Engineer: The target is a SnoaL-like domain-containing protein from Flavobacteriaceae.

Target sequence: MKSATDFVTAFNNFDWTTFRASFTDDATIFYPFWNQAGRMQGKSELKTIWLTIFPEFVDTKNTRKLKINPKDINIQLYPQTAIVTFHLGNGVERLSRRTLVMVKENENWKIAHLHASSVSENKK

Starting minibinder: GESVMERVAREFSPEEERAAERFLSDFFSESEIRRRARRAIRRAERNPAAYDARDNPYLAAGVALALQ

The two are predicted to dock like this:
Amino acid sequence: MKSATDFVTAFNNFDWTTFRASFTDDATIFYPFWNQAGRMQGKSELKTIWLTIFPEFVDTKNTRKLKINPKDINIQLYPQTAIVTFHLGNGVERLSRRTLVMVKENENWKIAHLHASSVSENKK
Amino acid sequence: GESVMERVAREFSPEEERAAERFLSDFFSESEIRRRARRAIRRAERNPAAYDARDNPYLAAGVALALQ
Repeated sequence: MKSATDFVTAFNNFDWTTFRASFTDDATIFYPFWNQAGRMQGKSELKTIWLTIFPEFVDTKNTRKLKINPKDINIQLYPQTAIVTFHLGNGVERLSRRTLVMVKENENWKIAHLHASSVSENKK
Repeated sequence: GESVMERVAREFSPEEERAAERFLSDFFSESEIRRRARRAIRRAERNPAAYDARDNPYLAAGVALALQ
């Protein structure tokens, strides 16, 4: 619960150290757009792809912040695993869905898998 | 020869291009996405050998936004 909030805060502030540390070493991500492997694997690919999308993470002169505000947060809690789901987006043209599969490592919750998808207004 | 944008349009389906644009819209306005897409296109044209469209959603979003 608090760990998912910390992840979003780090993302909004472009805090690379905290953002990267929120993931397990073997974490995977599904993007809502195709790539050859169908998933991003490991922190090395995370660094390459996310810094291409958000160069602010390593721009020491950056003052910009994002305003990611998760809505409709649901948590399914198990002894060593949690599934956190929520929505993003502007709510006008599309609904963006996020799933975090979190695992407990040494009393810290980390993201083992992130899935991002969207539902367009044309489907509703 | 074939431009970067023509290659991107051939490599991705229209659905994948729209998905890239929709993903970026969770973080940036359309005007910001257009600006970043134009920058990505210019960089890819200057160094085509270092370009990988699958790792750069701004190129796919540029096609979806008809930046040619």

Analyst: Every structure and effect on binding here is a computed prediction, not a measurement.

Engineer: The first candidate carries E16Y, L24P and R36E. Binder E16 grazes target F33 and W34, L24 grazes I53, and R36 forms a salt bridge with target E56 while lying near R64. Is predicted affinity better than the starting design's?

Analyst: No, it is predicted to be far poorer, with no reliable bound structure. Proline may disrupt the binder's second helix, and glutamate at 36 could repel target E56. The starting design remains the current lead.

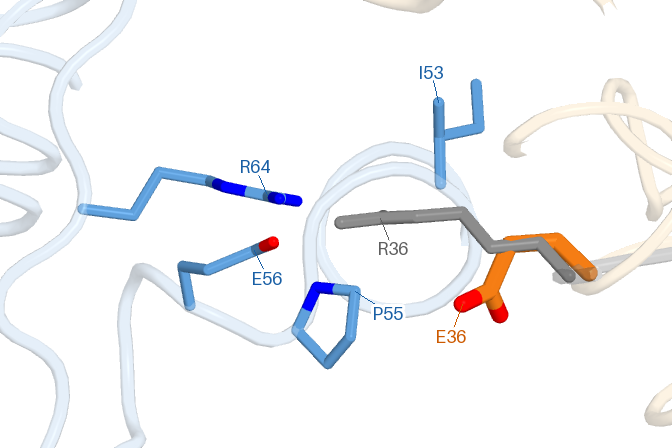
R36E overlaid on the earlier pose near target E56 and R64, with the old side chain gray, the new one orange and target residues blue. Dashes in these pictures mark polar contacts in a single prediction; only those that persist from model to model count as bonds in the text.

Engineer: Next are S25H, D26W and N56T. Binder S25 makes a backbone hydrogen bond to target R94, and N56 rests against T52. D26 touches L88, hydrogen-bonds to S96 and pairs with R94 and R98. Where does this candidate land?

Analyst: Far below the current lead in the predictions, and its placement is uncertain. Tryptophan may be too bulky for the polar site around D26, though the other substitutions could contribute.

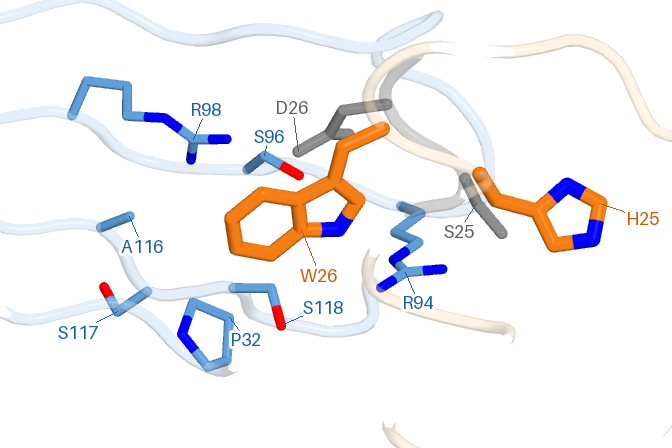
D26W and S25H beside target R94, S96 and R98.

Engineer: Take E16M with E32P. Binder E16 skims target F33 and W34, and E32 forms a salt bridge with R64. Do they reduce predicted affinity?

Analyst: Yes, it seems to fall sharply, and no dependable pose emerges. Proline removes the charge facing target R64 and may also distort the binder's third helix.

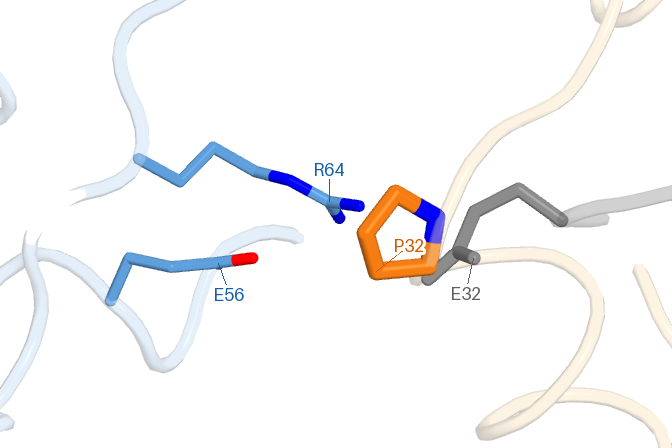
E32P overlaid on the earlier pose near target E56 and R64.

Engineer: Assess whether F23V, E32F and R36Y damage binding. Binder F23 lies against target Y31, P32 and F33, while E32 and R36 pair with R64 and E56.

Analyst: They do; predicted binding suffers badly, and the arrangement is unresolved. Valine probably cannot fill the aromatic ring's space, and neither new aromatic residue can form a salt bridge.

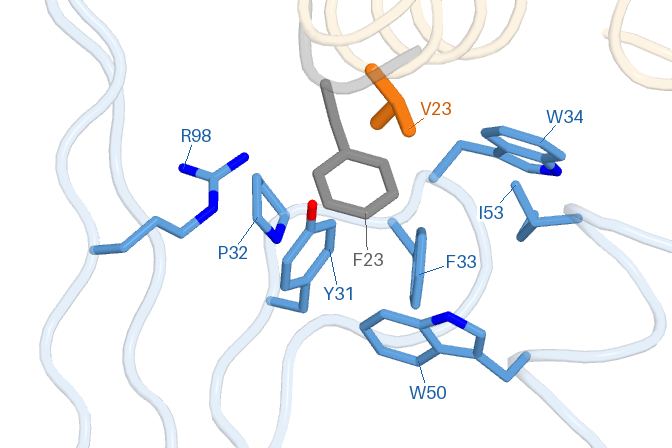
F23V beside target Y31, P32 and F33.

Engineer: Consider A20L, F28W and N56A. Binder A20 touches target F33, F28 contacts F54 and L66, and N56 meets T52. Do they give better predicted affinity?

Analyst: No, it comes out poorer. Binder L20 meets target W34, W28 contacts F14, E56 and L66, and A56 has no consistent partner. Binder F12 picks up W34 and R54 picks up T52, but P57 loses F33. The larger side chains may shift the binder away from a better fit.

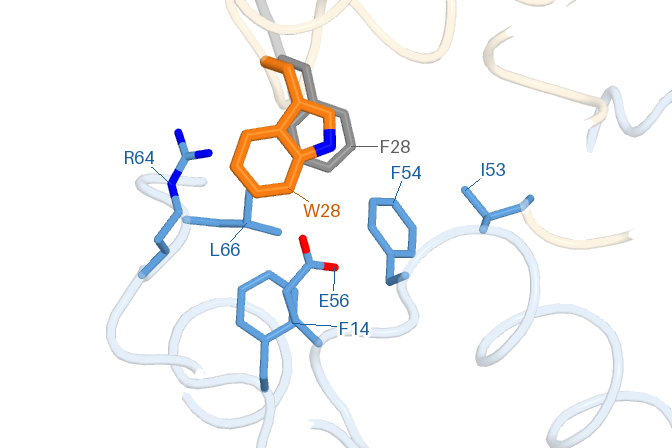
F28W among target F14, F54, E56 and L66.

Engineer: Now F27L and R36W. Binder F27 nestles among target F11, F54, L66 and I68, and R36 pairs with E56. Where does this land against the current lead?

Analyst: Far below it, the predictions say, without a trustworthy pose. Leucine is hydrophobic but may underfill that pocket. Losing the salt bridge could matter too.

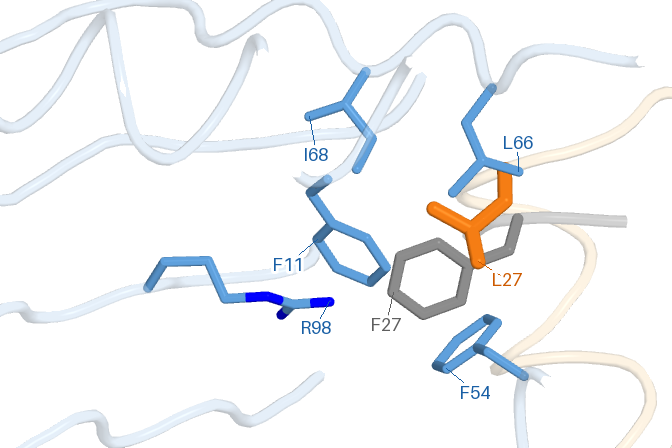
F27L among target F11, F54, L66 and I68.

Engineer: What about D26Q, R54E and Y58F? Binder D26 engages target R94, S96 and R98, R54 leans on W34 and N35, and Y58 touches I53 and hydrogen-bonds to its backbone. Does predicted affinity drop?

Analyst: Yes, apparently steeply, and the binder cannot be placed with confidence. Glutamine may be too long at 26, and phenylalanine lacks the hydroxyl that presumably bonds to target I53. Their effects cannot be separated from the charge reversal at 54.

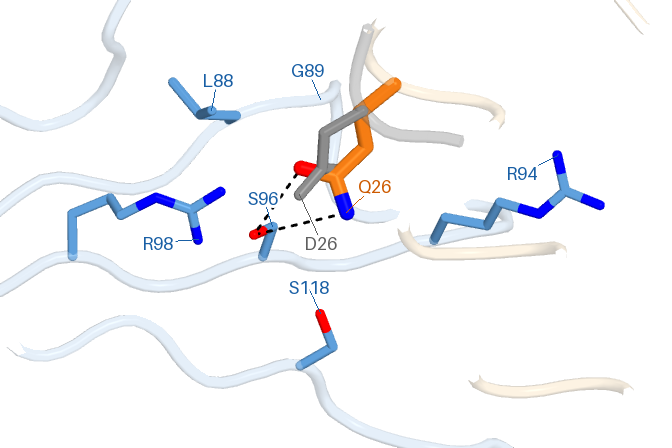
D26Q beside target L88, R94, S96 and R98.

Engineer: Assess S25D with R36E for damage to binding. Binder S25 bonds through the backbone to target R94, and R36 pairs with E56.

Analyst: Predicted binding suffers greatly, with no settled pose. Glutamate at 36 might seem suited to nearby target R64, but it would also face E56. Repulsion there is plausible, though aspartate is also a poor helix former.

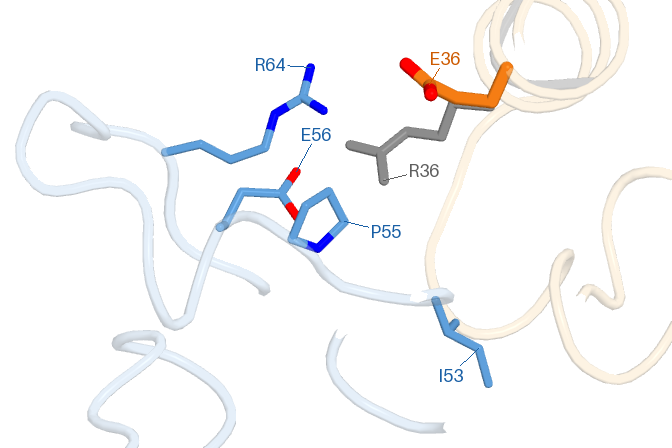
R36E overlaid on the earlier pose near target P55, E56 and R64.

Engineer: Here are S31E and N56W. Binder S31 has no regular target contact, and N56 sits against target T52. Is affinity expected to be better?

Analyst: No, the prediction is much poorer, and the complex is ill defined. Tryptophan may crowd the target or upset the loop leading into the binder's fourth helix, but that is conjecture.

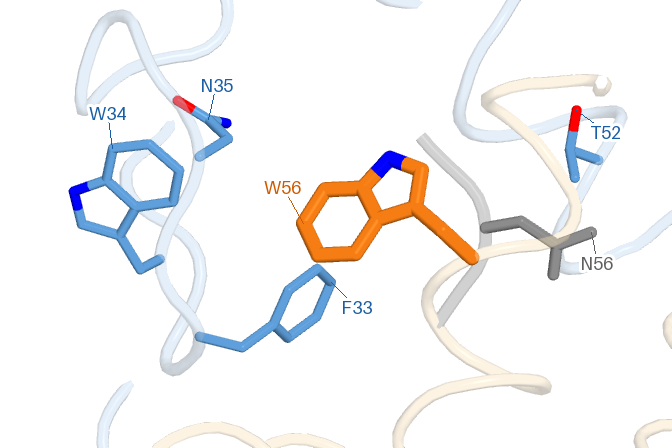
N56W overlaid on the earlier pose near target F33, W34 and T52.

Engineer: Where do A19L, R36E and R54N put the design? Binder A19 brushes target P32 and F33, R36 pairs with E56, and R54 contacts W34 and N35.

Analyst: Far below the current lead by prediction, with no credible pose. Every candidate replacing R36 has fared badly, which suggests that its salt bridge matters, although it never changes alone.

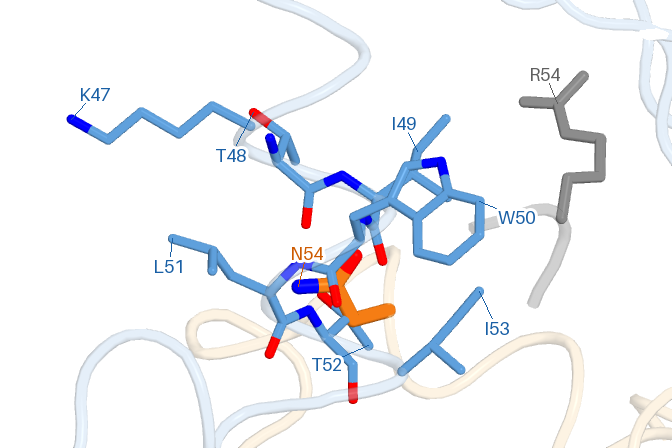
R54N overlaid on the earlier pose near target I49, T52 and I53.

Engineer: Next come R22E and Y58A. Binder R22 lies along target R94, and Y58 both packs against and hydrogen-bonds to I53. Do they reduce predicted affinity?

Analyst: Yes, it seems to decrease, and the pose is doubtful. Glutamate could in principle attract target R94, but any benefit may be outweighed by losing tyrosine's ring and hydroxyl.

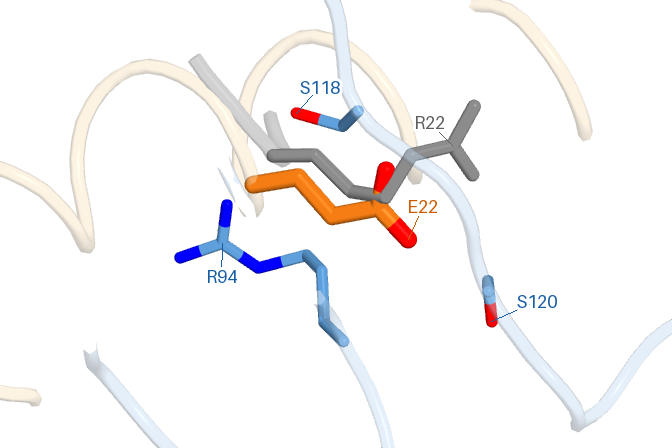
R22E beside target R94, S118 and S120.

Engineer: Assess whether E16V and P57S damage binding. Binder E16 lightly touches target F33 and W34, and P57 fits against F33 and I53.

Analyst: They do; modelled binding suffers severely, with no clear docking position. Serine gives up proline's rigidity and nonpolar surface at the start of the fourth helix, while valine may weaken the second.

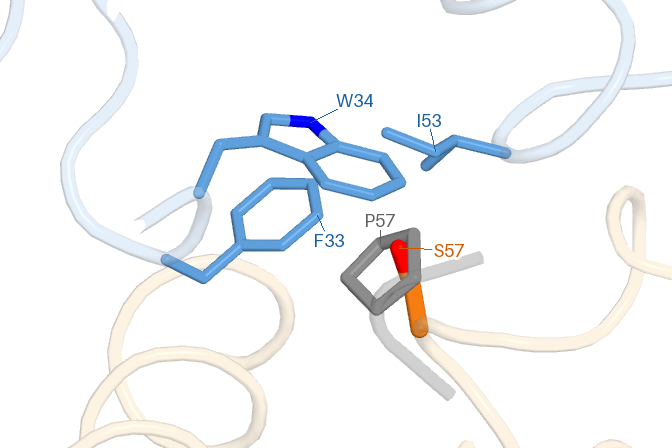
P57S beside target F33, W34 and I53.

Engineer: Take F23Y and R54H. Binder F23 contacts target Y31, P32 and F33, and R54 contacts W34 and N35. Do they give better predicted affinity?

Analyst: Yes, it is predicted to be better, and this becomes the current lead. Binder Y23 keeps the ring's contacts and adds target I53, R98 and A116. H54 lies against W34 and makes a backbone hydrogen bond to it. Tyrosine may suit a hydrophobic site with a polar edge, but either substitution could account for the gain.

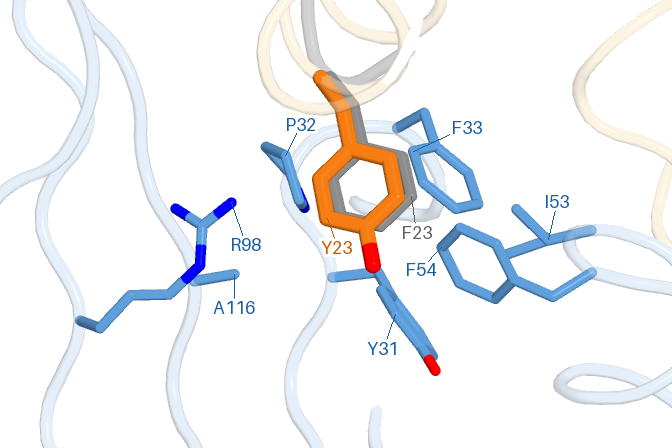
F23Y among target Y31, P32, F33, I53, R98 and A116.

Engineer: On that lead come E16Q and D55L. Binder E16 now grazes target F33 and N35, and D55 just reaches W34, I49 and T52. Where does this land?

Analyst: Above the current lead in the predictions, so both carry forward. Binder Q16 and F12 settle against target N35, and L55 packs with W34, M40, E45 and I49. Leucine probably suits this largely nonpolar patch better than aspartate, though Q16 may help. The gain comes despite losing binder D26's salt bridge to R94 and H54's hydrogen bond to W34.

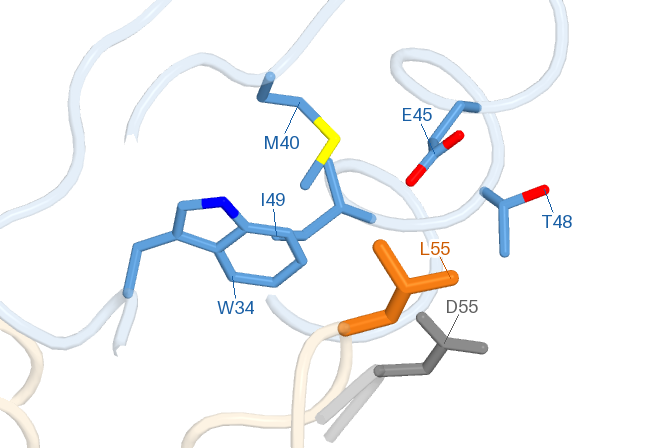
D55L among target W34, M40, E45 and I49.

Engineer: Now A20Y and E32Q. Binder A20 touches target F33, and E32 pairs with R64. Do they reduce predicted affinity?

Analyst: Yes, it seems to fall greatly, so neither is kept. Binder Y20 still meets target F33, but Q32 only skims R64. Binder F12 loses N35, A19 loses P32, and Y23 loses A116. The missing salt bridge, tyrosine's bulk or both may be responsible.

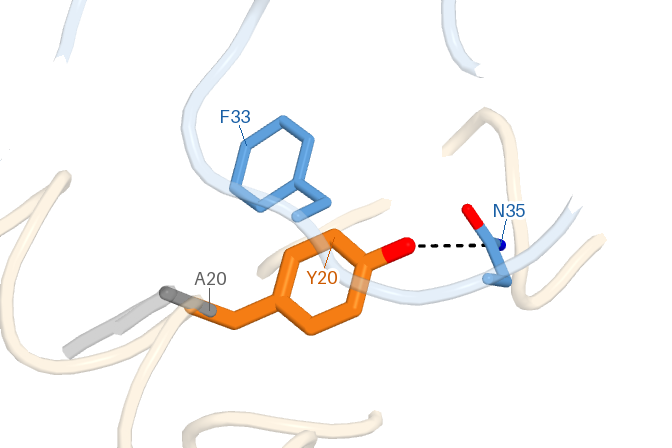
A20Y beside target F33 and N35.

Engineer: Assess whether D26N, A60K and L67R damage binding. Binder D26 hydrogen-bonds to target S96 and pairs with R98, while A60 and L67 have no lasting target contacts.

Analyst: They don't; predicted binding improves, and all three are kept. Binder N26 retains the bond to target S96 without the salt bridge. K60 hydrogen-bonds to N35 and the backbone of F33, while R67 finds no stable partner. Binder A19, A20 and Y23 lose P32, F33 and A116, respectively. Lysine's reach may compensate, though no substitution is isolated. Since tryptophan and glutamine at 26 accompany losses, a short polar side chain may matter more there than charge.

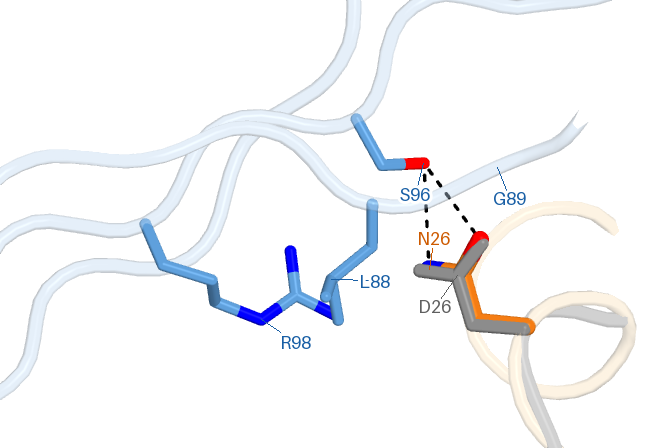
D26N beside target L88, S96 and R98.

Engineer: Which design is best overall?

Analyst: That one, carrying E16Q, F23Y, D26N, R54H, D55L, A60K and L67R. It is predicted to bind far better than the starting design, with a confidently modelled interface.

Final sequence: GESVMERVAREFSPEQERAAERYLSNFFSESEIRRRARRAIRRAERNPAAYDAHLNPYLKAGVALARQ

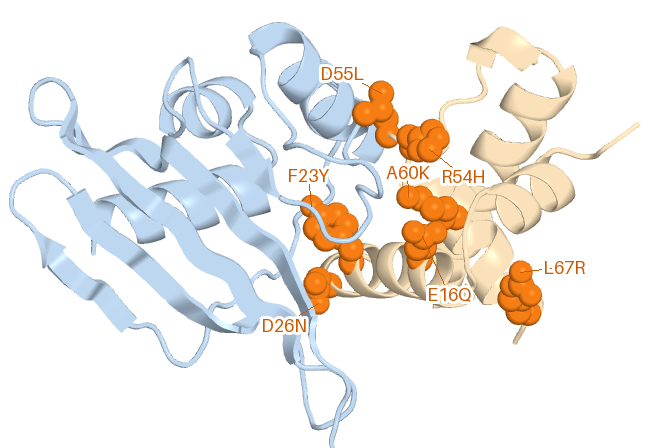
The final complex, with the target pale blue, the binder pale orange and side chains that differ from the start as orange spheres.

Engineer: What does this target want from a binder?

Analyst: The predictions favor an aromatic core: binder Y23 against target Y31, P32, F33 and I53, F27 among F11, F54, L66 and I68, and F28 against F54 and L66. They also favor nonpolar L55 against target W34 and I49, and P57 and Y58 against I53, with Y58 bonding to its backbone.

Around that core, they favor a short polar residue at binder 26 for target S96, an acid at 32 for R64, and arginine at 36 for E56. Binder Q16, H54 and K60 suit the target loop from F33 to Q36, with K60 supplying hydrogen bonds.

They disfavor smaller side chains at binder 23, 27 and 58, added bulk at 20, 26, 28 and 56, replacing P57, new prolines in helices, and losing the charges at 32 and 36. Because substitutions always come in groups, each single-position preference remains an inference.